Designing a Nanobody Against an RcnB Family Protein: One Substitution at a Time

The target is an RcnB family protein from Pseudomonadota, and the sequence shown may be just one domain of it: MGSYYAPYRNYNYRRLSIGVFLDSMFYGQRYWINDPWQYRLPEAYGPYRWVRYYDDALLVDTYTGEVVDVIYDFFW
The binder is a nanobody of 115 residues, and its starting sequence is: QVQLVESGGGLVQAGGSLRLSCAASGFTSSGHNMYWYRQAPGKEREWVAAIYSRDSRTEYADSVKGRFTISRDNAKNTVYLQMNSLKPEDTAVYYCYVFSPGPYWGQGTQVTVSA

The two are predicted to dock like this:
């Protein structure tokens, strides 16, 4: 699996729940999952974007930072 | 209209079992990631289990792994949570969740585990 680099040096992984709000650094373009349909991810629409977070895939509302869907251990 | 309706909650002694149901209507649940969450009094809502539409893979929070099993019956459009070896700390309102076609939360079903 490819390496993940968190946006902050001392950040530690936490399992993220639906409803938490992310700092915008976590859903910048470098974290976007390219071609989500190729991974058979549910369709993202409007302000929503699938992003990588460690080994998880998060669906994030890019206007607010809210996590609205999560697939844990998506990248292994 | 889309609805998620949980049932099967109740009062049970520690060590006991319950099966929760989440009956979906207004959409075909097998095409969507489906989740169980729970919220104990005074605590934040926490994830319990997931079943993913892509491959039907299941995942569990560490606190319930080995004791709880999420499953679905596509003919009944229903997702289940089989809860075994229940502990007082499992006491919570249990919610079913789906983002697409939603987001929708069910109304919740209370589970109370007495010592």
């Amino acid at each position: 699996m490819g390496s993940y680099y968190a946006p902050y040096r001392n950040y530690n992984y936490r399992r993220l729940s639906i409803g938490v709000f992310l700092d915008s650094m976590f859903y910048g373009q470098r974290y976007w999952i390219n071609d989500p349909w190729q991974y058979r991810l549910p369709e993202a629409y409007g302000p929503y974007r699938w992003v990588r977070y460690y080994d998880d895939a998060l669906l994030v509302d890019t206007y607010t930072g809210e996590v609205v869907d999560v697939i844990y251990d998506f990248f292994w | 209209q889309v609805q998620l309706v949980e049932s099967g909650g109740g009062l049970v002694q520690a060590g006991g079992s319950l099966r929760l149901s989440c009956a979906a209507s207004g959409f075909t649940s097998s095409g969507h990631n489906m989740y169980w969450y729970r919220q104990a009094p005074g605590k934040e809502r926490e994830w319990v289990a997931a079943i993913y539409s892509r491959d039907s893979r299941t995942e569990y929070a560490d606190s319930v792994k080995g004791r709880f099993t999420i499953s679905r019956d596509n003919a009944k459009n229903t997702v289940y949570l089989q809860m075994n070896s229940l502990k007082p700390e499992d006491t919570a309102v249990y919610y079913c969740y789906v983002f697409s076609p939603g987001p929708y939360w069910g109304q919740g079903t209370q589970v109370t585990v007495s010592a």

Both chains are numbered sequentially from their first residue. Nothing here was tested at the bench: the structures and the effects on binding alike are a model's predictions.

The site we consider on the target is mostly β-strand, with Y48, W50, L59, V68, D69, V70 and I71 in strands. Y39 and R40 lie in a helix, and R15, S17, I18, L41, P42, Y72, D73 and F74 in loops. It mixes greasy surface with a few charges, notably the acids D69 and D73. The model cannot place the starting binder on the target with any confidence, so at first we have no reliable contacts to reason from. Each mutant is compared with the running best, which at the outset is the starting design.

The first mutant carries Y52W + G102I, in CDR2 and CDR3. Neither old residue has a dependable contact. Grafting Y52W + G102I onto the running best is predicted to loosen its grip on the target. The mutant has no reliable placement either, so the contacts offer no explanation. The starting design stays.

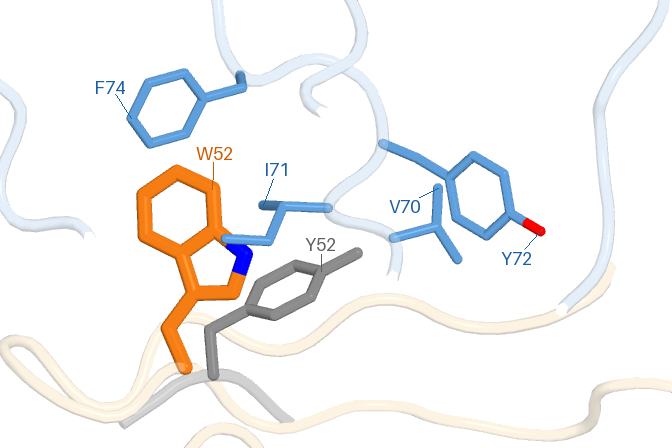
Y52W near the target's V70, I71, Y72 and F74, with the old side chain in gray, the new one in orange and the target's residues in blue. Only one of the repeated predictions is pictured each time, with dashes for its possible hydrogen bonds; the description keeps to bonds found in a majority of the models.

Next come S29V in CDR1 and S56G in CDR2, which trade two small polar residues for a greasy one and for no side chain at all. The old serines have no readable contacts. With S29V + S56G, binding weakens, according to the model. Again no trustworthy placement emerges, and the cause stays open. The running best is unchanged.

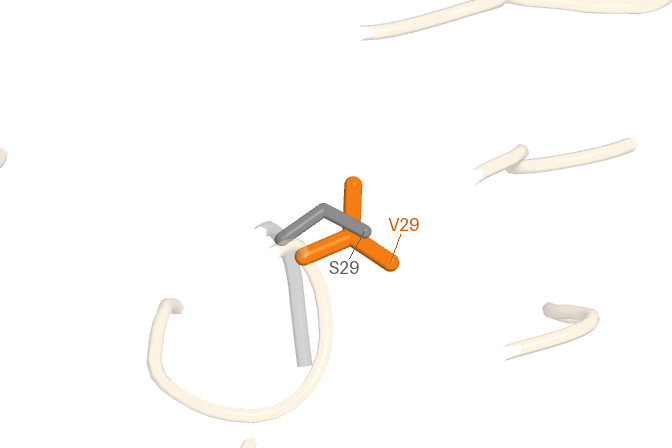
S29V, with the earlier binder laid onto the mutant's pose; no target residue is close enough to be drawn.

The third mutant combines S53M in CDR2 with S100A in CDR3. Neither serine has a known partner. If the binder is given S53M + S100A, it will likely bind the target about as well as before. M53 now rests against the target's P42, a sensible greasy pairing, while A100 finds no lasting contact. One such touch is perhaps too little to matter. The substitutions are not kept.

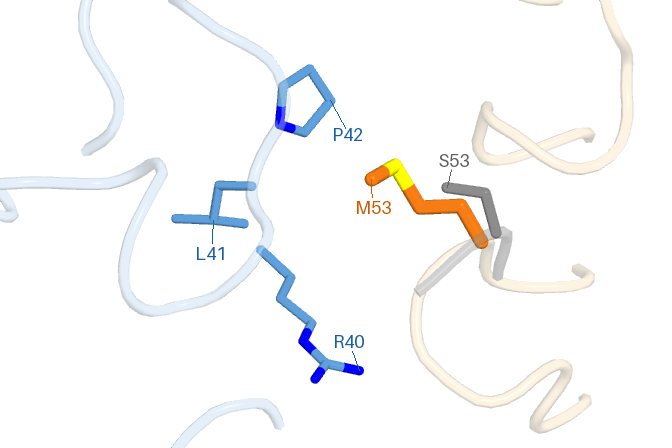
S53M beside the target's R40, L41 and P42.

Now take Y35G in CDR1 with E59H in CDR2. One removes a large aromatic side chain, the other a negative charge, and the old contacts of both are unknown. Grafting Y35G + E59H onto the running best is expected to loosen its grip on the target. With no dependable pose before or after, we cannot say which change is to blame. The starting design remains.

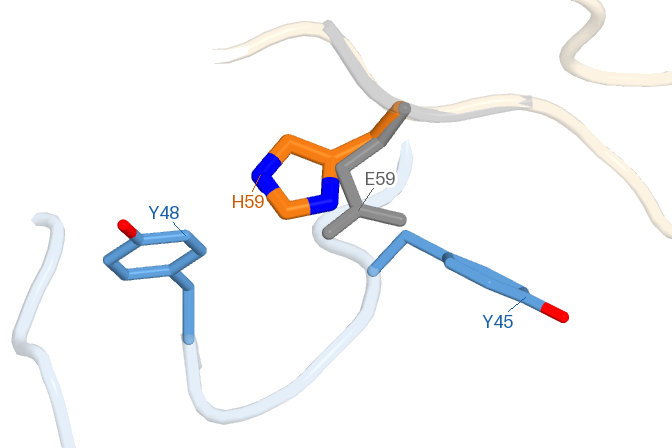
E59H, with the earlier binder laid onto the mutant's pose, near the target's Y45 and Y48.

Position 35 returns in Y35E + Y97F, the second substitution being in CDR3. Y35E puts a negative charge in place of an aromatic ring, and Y97F removes only a hydroxyl. The old contacts are still unreadable. With Y35E + Y97F, binding weakens in the prediction. The placement stays uncertain, so the reason does too. The running best holds.

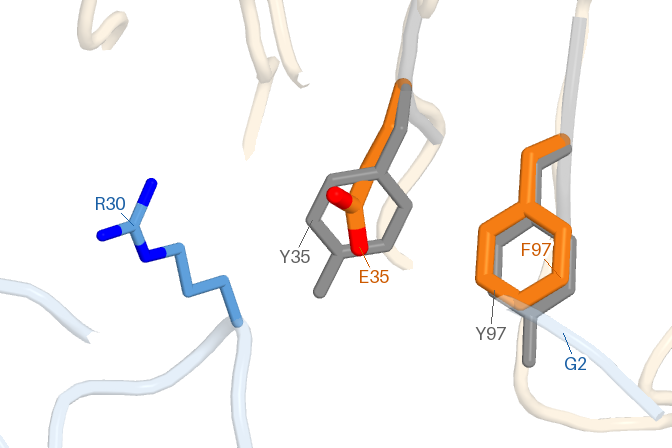
Y35E + Y97F, with the earlier binder laid onto the mutant's pose, near the target's G2 and R30.

The next mutant has S53K in CDR2 and P101G in CDR3. Neither old residue has an established contact. If the binder is given S53K + P101G, it will likely bind the target far better. The model now places the nanobody on the site, yet neither K53 nor G101 holds a steady contact, so direct contacts do not explain the gain. Glycine does give a loop more freedom than proline, which may help CDR3 settle, but the two substitutions were not separated. This mutant becomes the running best.

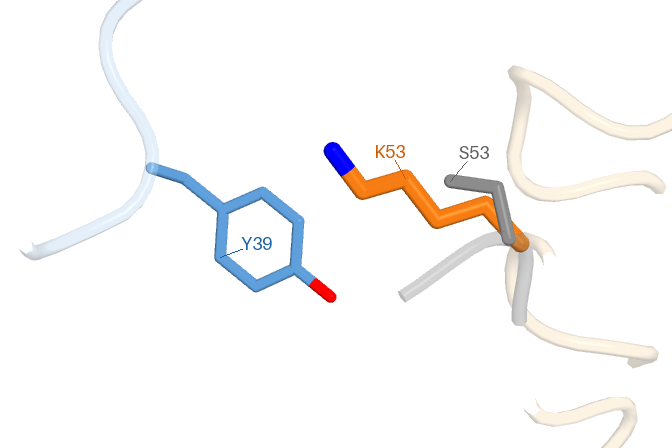
S53K near the target's Y39.

With a pose to read, we turn to N33Q in CDR1 and Y52R in CDR2. N33 hydrogen-bonds to the target's D69. Y52 lies against I71 and hydrogen-bonds to the backbone of Y72. Grafting N33Q + Y52R onto the running best is predicted to loosen its grip on the target severely. The confident placement disappears. Probably a charged arginine is a poor substitute for an aromatic ring against greasy I71, though N33Q may share the blame. The running best stands.

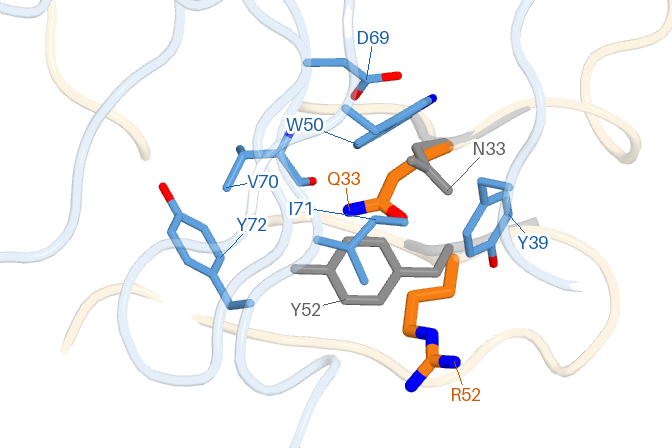
N33Q + Y52R laid onto the earlier design's pose, near the target's Y39, W50, D69, V70, I71 and Y72.

Y52L now comes with P103Q in CDR3. Y52 has the contacts just described, while P103 only grazes the target's Y48. With Y52L + P103Q, binding weakens greatly, by the model's estimate. No reliable pose survives. Leucine is greasy but cannot make the tyrosine's hydrogen bond, which may be part of the cause. The running best is kept.

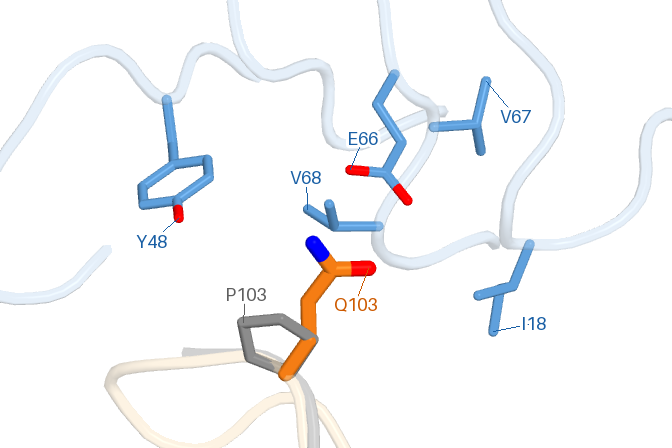
P103Q laid onto the earlier design's pose, near the target's I18, Y48, E66, V67 and V68.

In CDR3 we try F99Y + G101L. F99 nestles among the target's Y48, L59, V68 and D69, while G101 has no steady contact. If the binder is given F99Y + G101L, it will likely bind the target far worse. The placement is no longer trustworthy. The added hydroxyl may sit badly in a largely greasy pocket, or leucine may be too bulky for its loop; the pair cannot tell us which. Neither substitution is carried forward.

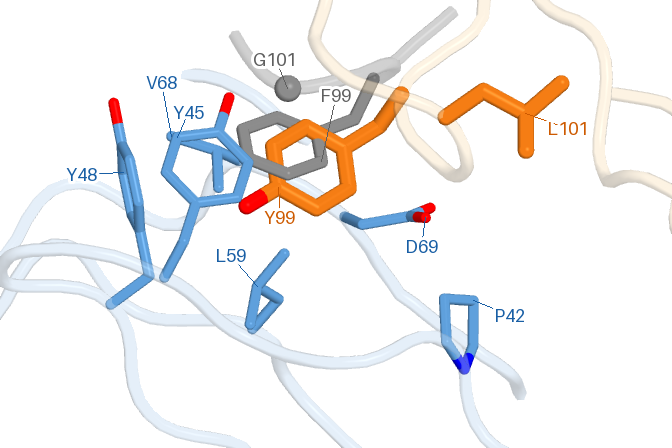
F99Y + G101L near the target's P42, Y45, Y48, L59, V68 and D69.

K53S + R54D is next, both in CDR2. K53S restores the original serine, and R54D reverses a charge. Neither old residue has a steady contact. Grafting K53S + R54D onto the running best is predicted to loosen its grip on the target. S53 brushes P42 and D54 brushes R40, but E59 loses its salt bridge with the target's R15. Losing that pairing of opposite charges may account for the drop. The running best stays.

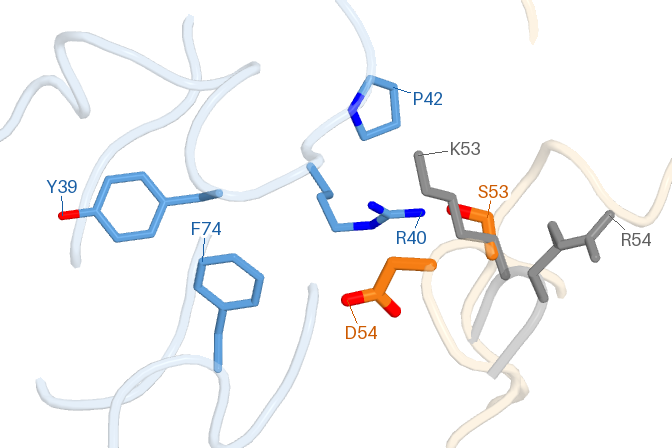
K53S + R54D near the target's Y39, R40, P42 and F74.

R54D reappears, now with Y35H in CDR1. Y35 lies against the target's I18 and D69, and hydrogen-bonds to D69 and to the backbone of V70. R54 still has no steady contact. With Y35H + R54D, binding improves in the prediction. H35 keeps the hydrogen bond to D69 and rests on I18 and V70. Around it, N33 now also lies against D69, Y37 hydrogen-bonds to S17, and K53 reaches L41. The smaller histidine ring may let these neighbors settle. D54 has no steady contact, so its share is unknown. Both substitutions enter the running best.

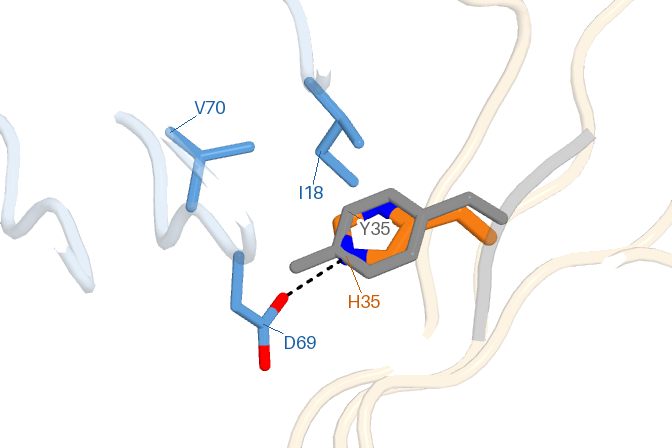
Y35H near the target's I18, D69 and V70.

The next mutant pairs H35F with Y52V. H35 has the contacts just listed, and Y52 still sits on I71 and bonds to the backbone of Y72. If the binder is given H35F + Y52V, it will likely bind the target far worse. The model loses its confident pose. Neither new side chain can hydrogen-bond, so the links to D69 and Y72 would both go, a plausible cause. The running best is unchanged.

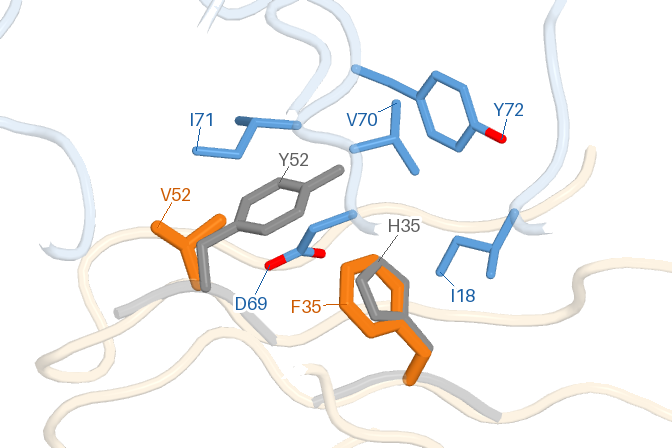
H35F + Y52V laid onto the earlier design's pose, near the target's I18, D69, V70, I71 and Y72.

Consider N33T + Y52H. N33 hydrogen-bonds to the target's D69 and lies against D69 and I71, and Y52 keeps its contacts with I71 and Y72. Grafting N33T + Y52H onto the running best is expected to loosen its grip on the target drastically. No dependable placement remains. Both new side chains are smaller and may not fill the space or reach the old partners. Neither is kept.

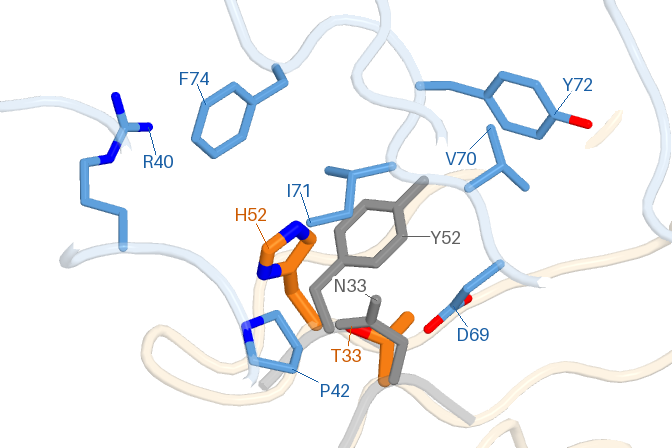
N33T + Y52H laid onto the earlier design's pose, near the target's R40, P42, D69, V70, I71, Y72 and F74.

G31S + H35Y follows, both in CDR1. G31 just grazes the target's P42, and H35 contacts I18, V70 and D69. H35Y restores the original tyrosine. With G31S + H35Y, binding weakens markedly, the model predicts. Y35 recovers its hydrogen bonds to D69 and the backbone of V70, and W47 now touches R15. However, N33 no longer lies against D69 and I71, and Y37 loses its bond to S17. The larger tyrosine may disturb these neighbors, though G31S came with it. The histidine stays.

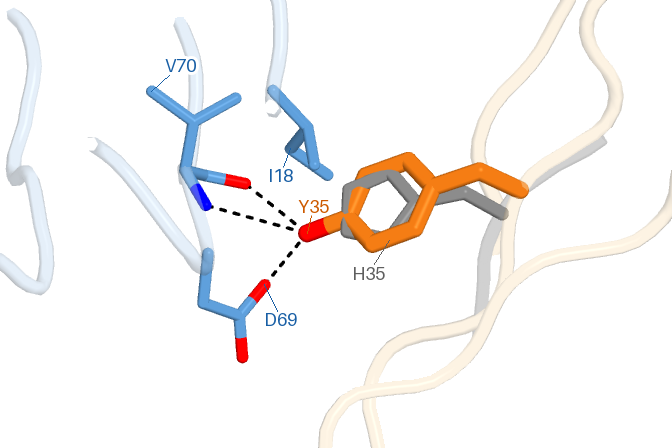
H35Y near the target's I18, D69 and V70.

Now N33E joins Y97D. N33 is in contact with D69 and I71, while Y97 lies on the target's I18 and V68 and hydrogen-bonds to the backbone of V68. If the binder is given N33E + Y97D, it will likely bind the target far worse. The pose is lost. Glutamate would bring a negative charge towards the acidic D69, and aspartate would put one beside greasy residues; either could be costly. The running best stands.

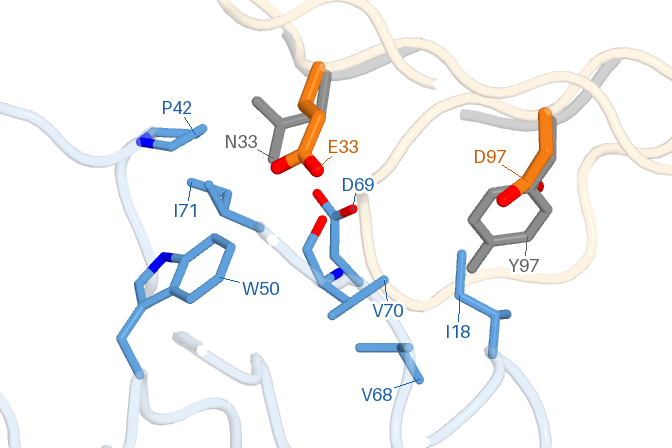
N33E + Y97D laid onto the earlier design's pose, near the target's I18, P42, W50, V68, D69, V70 and I71.

N33E is tried again, with E59D in CDR2. N33 has the same contacts, and E59 lies against the target's Y72 with its negative charge close to that of D73. Grafting N33E + E59D onto the running best is predicted to loosen its grip on the target severely. The placement again fails. Repulsion between E33 and D69 is a likely contributor, while E59D keeps its charge on a shorter side chain. The running best is kept.

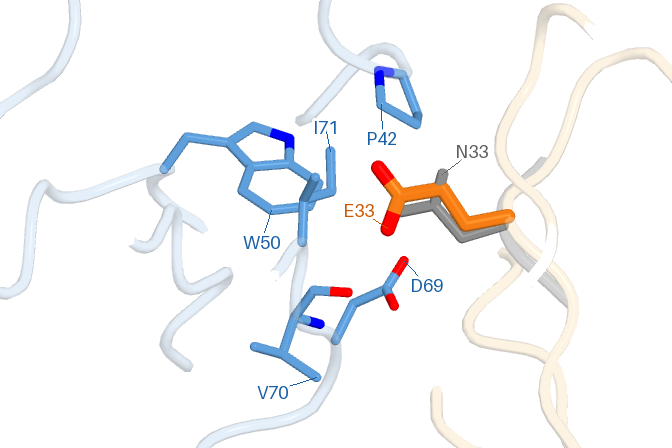
N33E laid onto the earlier design's pose, near the target's P42, W50, D69, V70 and I71.

Y52F + Y97F removes two hydroxyls and keeps both rings. The tyrosines hydrogen-bond to the backbones of the target's Y72 and V68 respectively. With Y52F + Y97F, binding weakens greatly in the model. The confident pose is gone. Phenylalanine cannot make either hydrogen bond, which suggests that the rings alone are not enough. Both tyrosines stay.

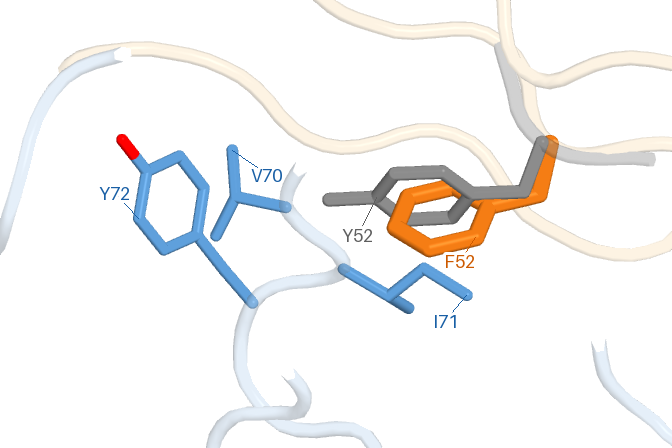
Y52F laid onto the earlier design's pose, near the target's V70, I71 and Y72.

Y52F also comes with E59R, which swaps a negative charge for a positive one near the target's D73. The old contacts are those already described. If the binder is given Y52F + E59R, it will likely bind the target far worse. F52 still covers I71 but loses its bond to Y72. R59 hydrogen-bonds to the backbone of Y72 and D73, while R57 gives up its own bonds there and moves onto F74. The new arginine may simply be taking over the work of R57. The running best stays as it was.

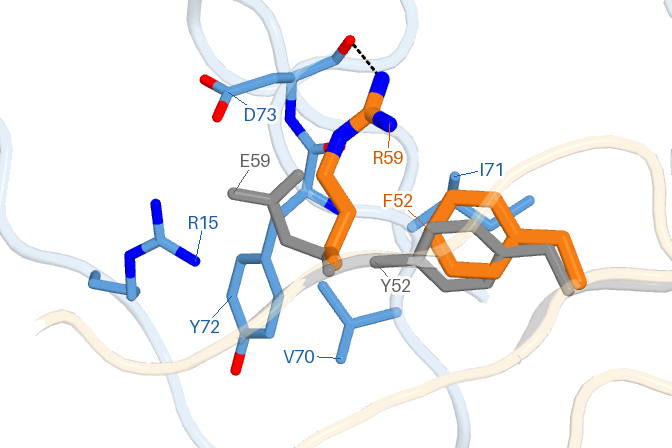
Y52F + E59R near the target's R15, V70, I71, Y72 and D73.

The overall best is therefore the mutant that joins S53K + P101G with Y35H + R54D. Its modelled interface earns moderate confidence, and it is predicted to bind far better than the starting design: QVQLVESGGGLVQAGGSLRLSCAASGFTSSGHNMHWYRQAPGKEREWVAAIYKDDSRTEYADSVKGRFTISRDNAKNTVYLQMNSLKPEDTAVYYCYVFSGGPYWGQGTQVTVSA

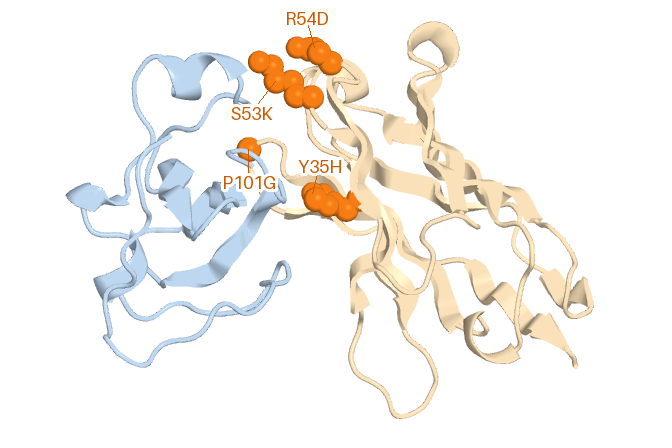
The whole final complex, with the target in pale blue, the binder in pale orange and the side chains that differ from the start as orange spheres.

What does this target want from a binder? The predictions favor a polar CDR1 facing the target's D69. At 33, asparagine outdoes glutamine, threonine and glutamate, though each was tried with a partner. At 35, histidine is favored over tyrosine and phenylalanine, again only in paired tests. Y37, never varied, adds contacts with S17 and I18.

In CDR2, position 52 favors tyrosine, a ring for I71 plus a hydroxyl for the backbone of Y72; every replacement tried there came with a predicted loss. K53 rests on L41 and P42 in the final design, and R57 hydrogen-bonds to the backbone of Y72 and D73. E59 is best left alone for now, despite its charge near D73, since histidine, aspartate and arginine all appeared in weaker mutants.

In CDR3, the model favors tyrosine at 97, greasy yet able to hydrogen-bond, and phenylalanine at 99 for the pocket around Y48, L59 and V68. Glycine at 101 belongs to the better designs, but its own share is untested.

What to avoid, as far as these predictions go, is negative charge near D69, and the loss of hydrogen-bonding groups at 52 and 97. Because every mutant carried two substitutions, the sound next step is to test them singly.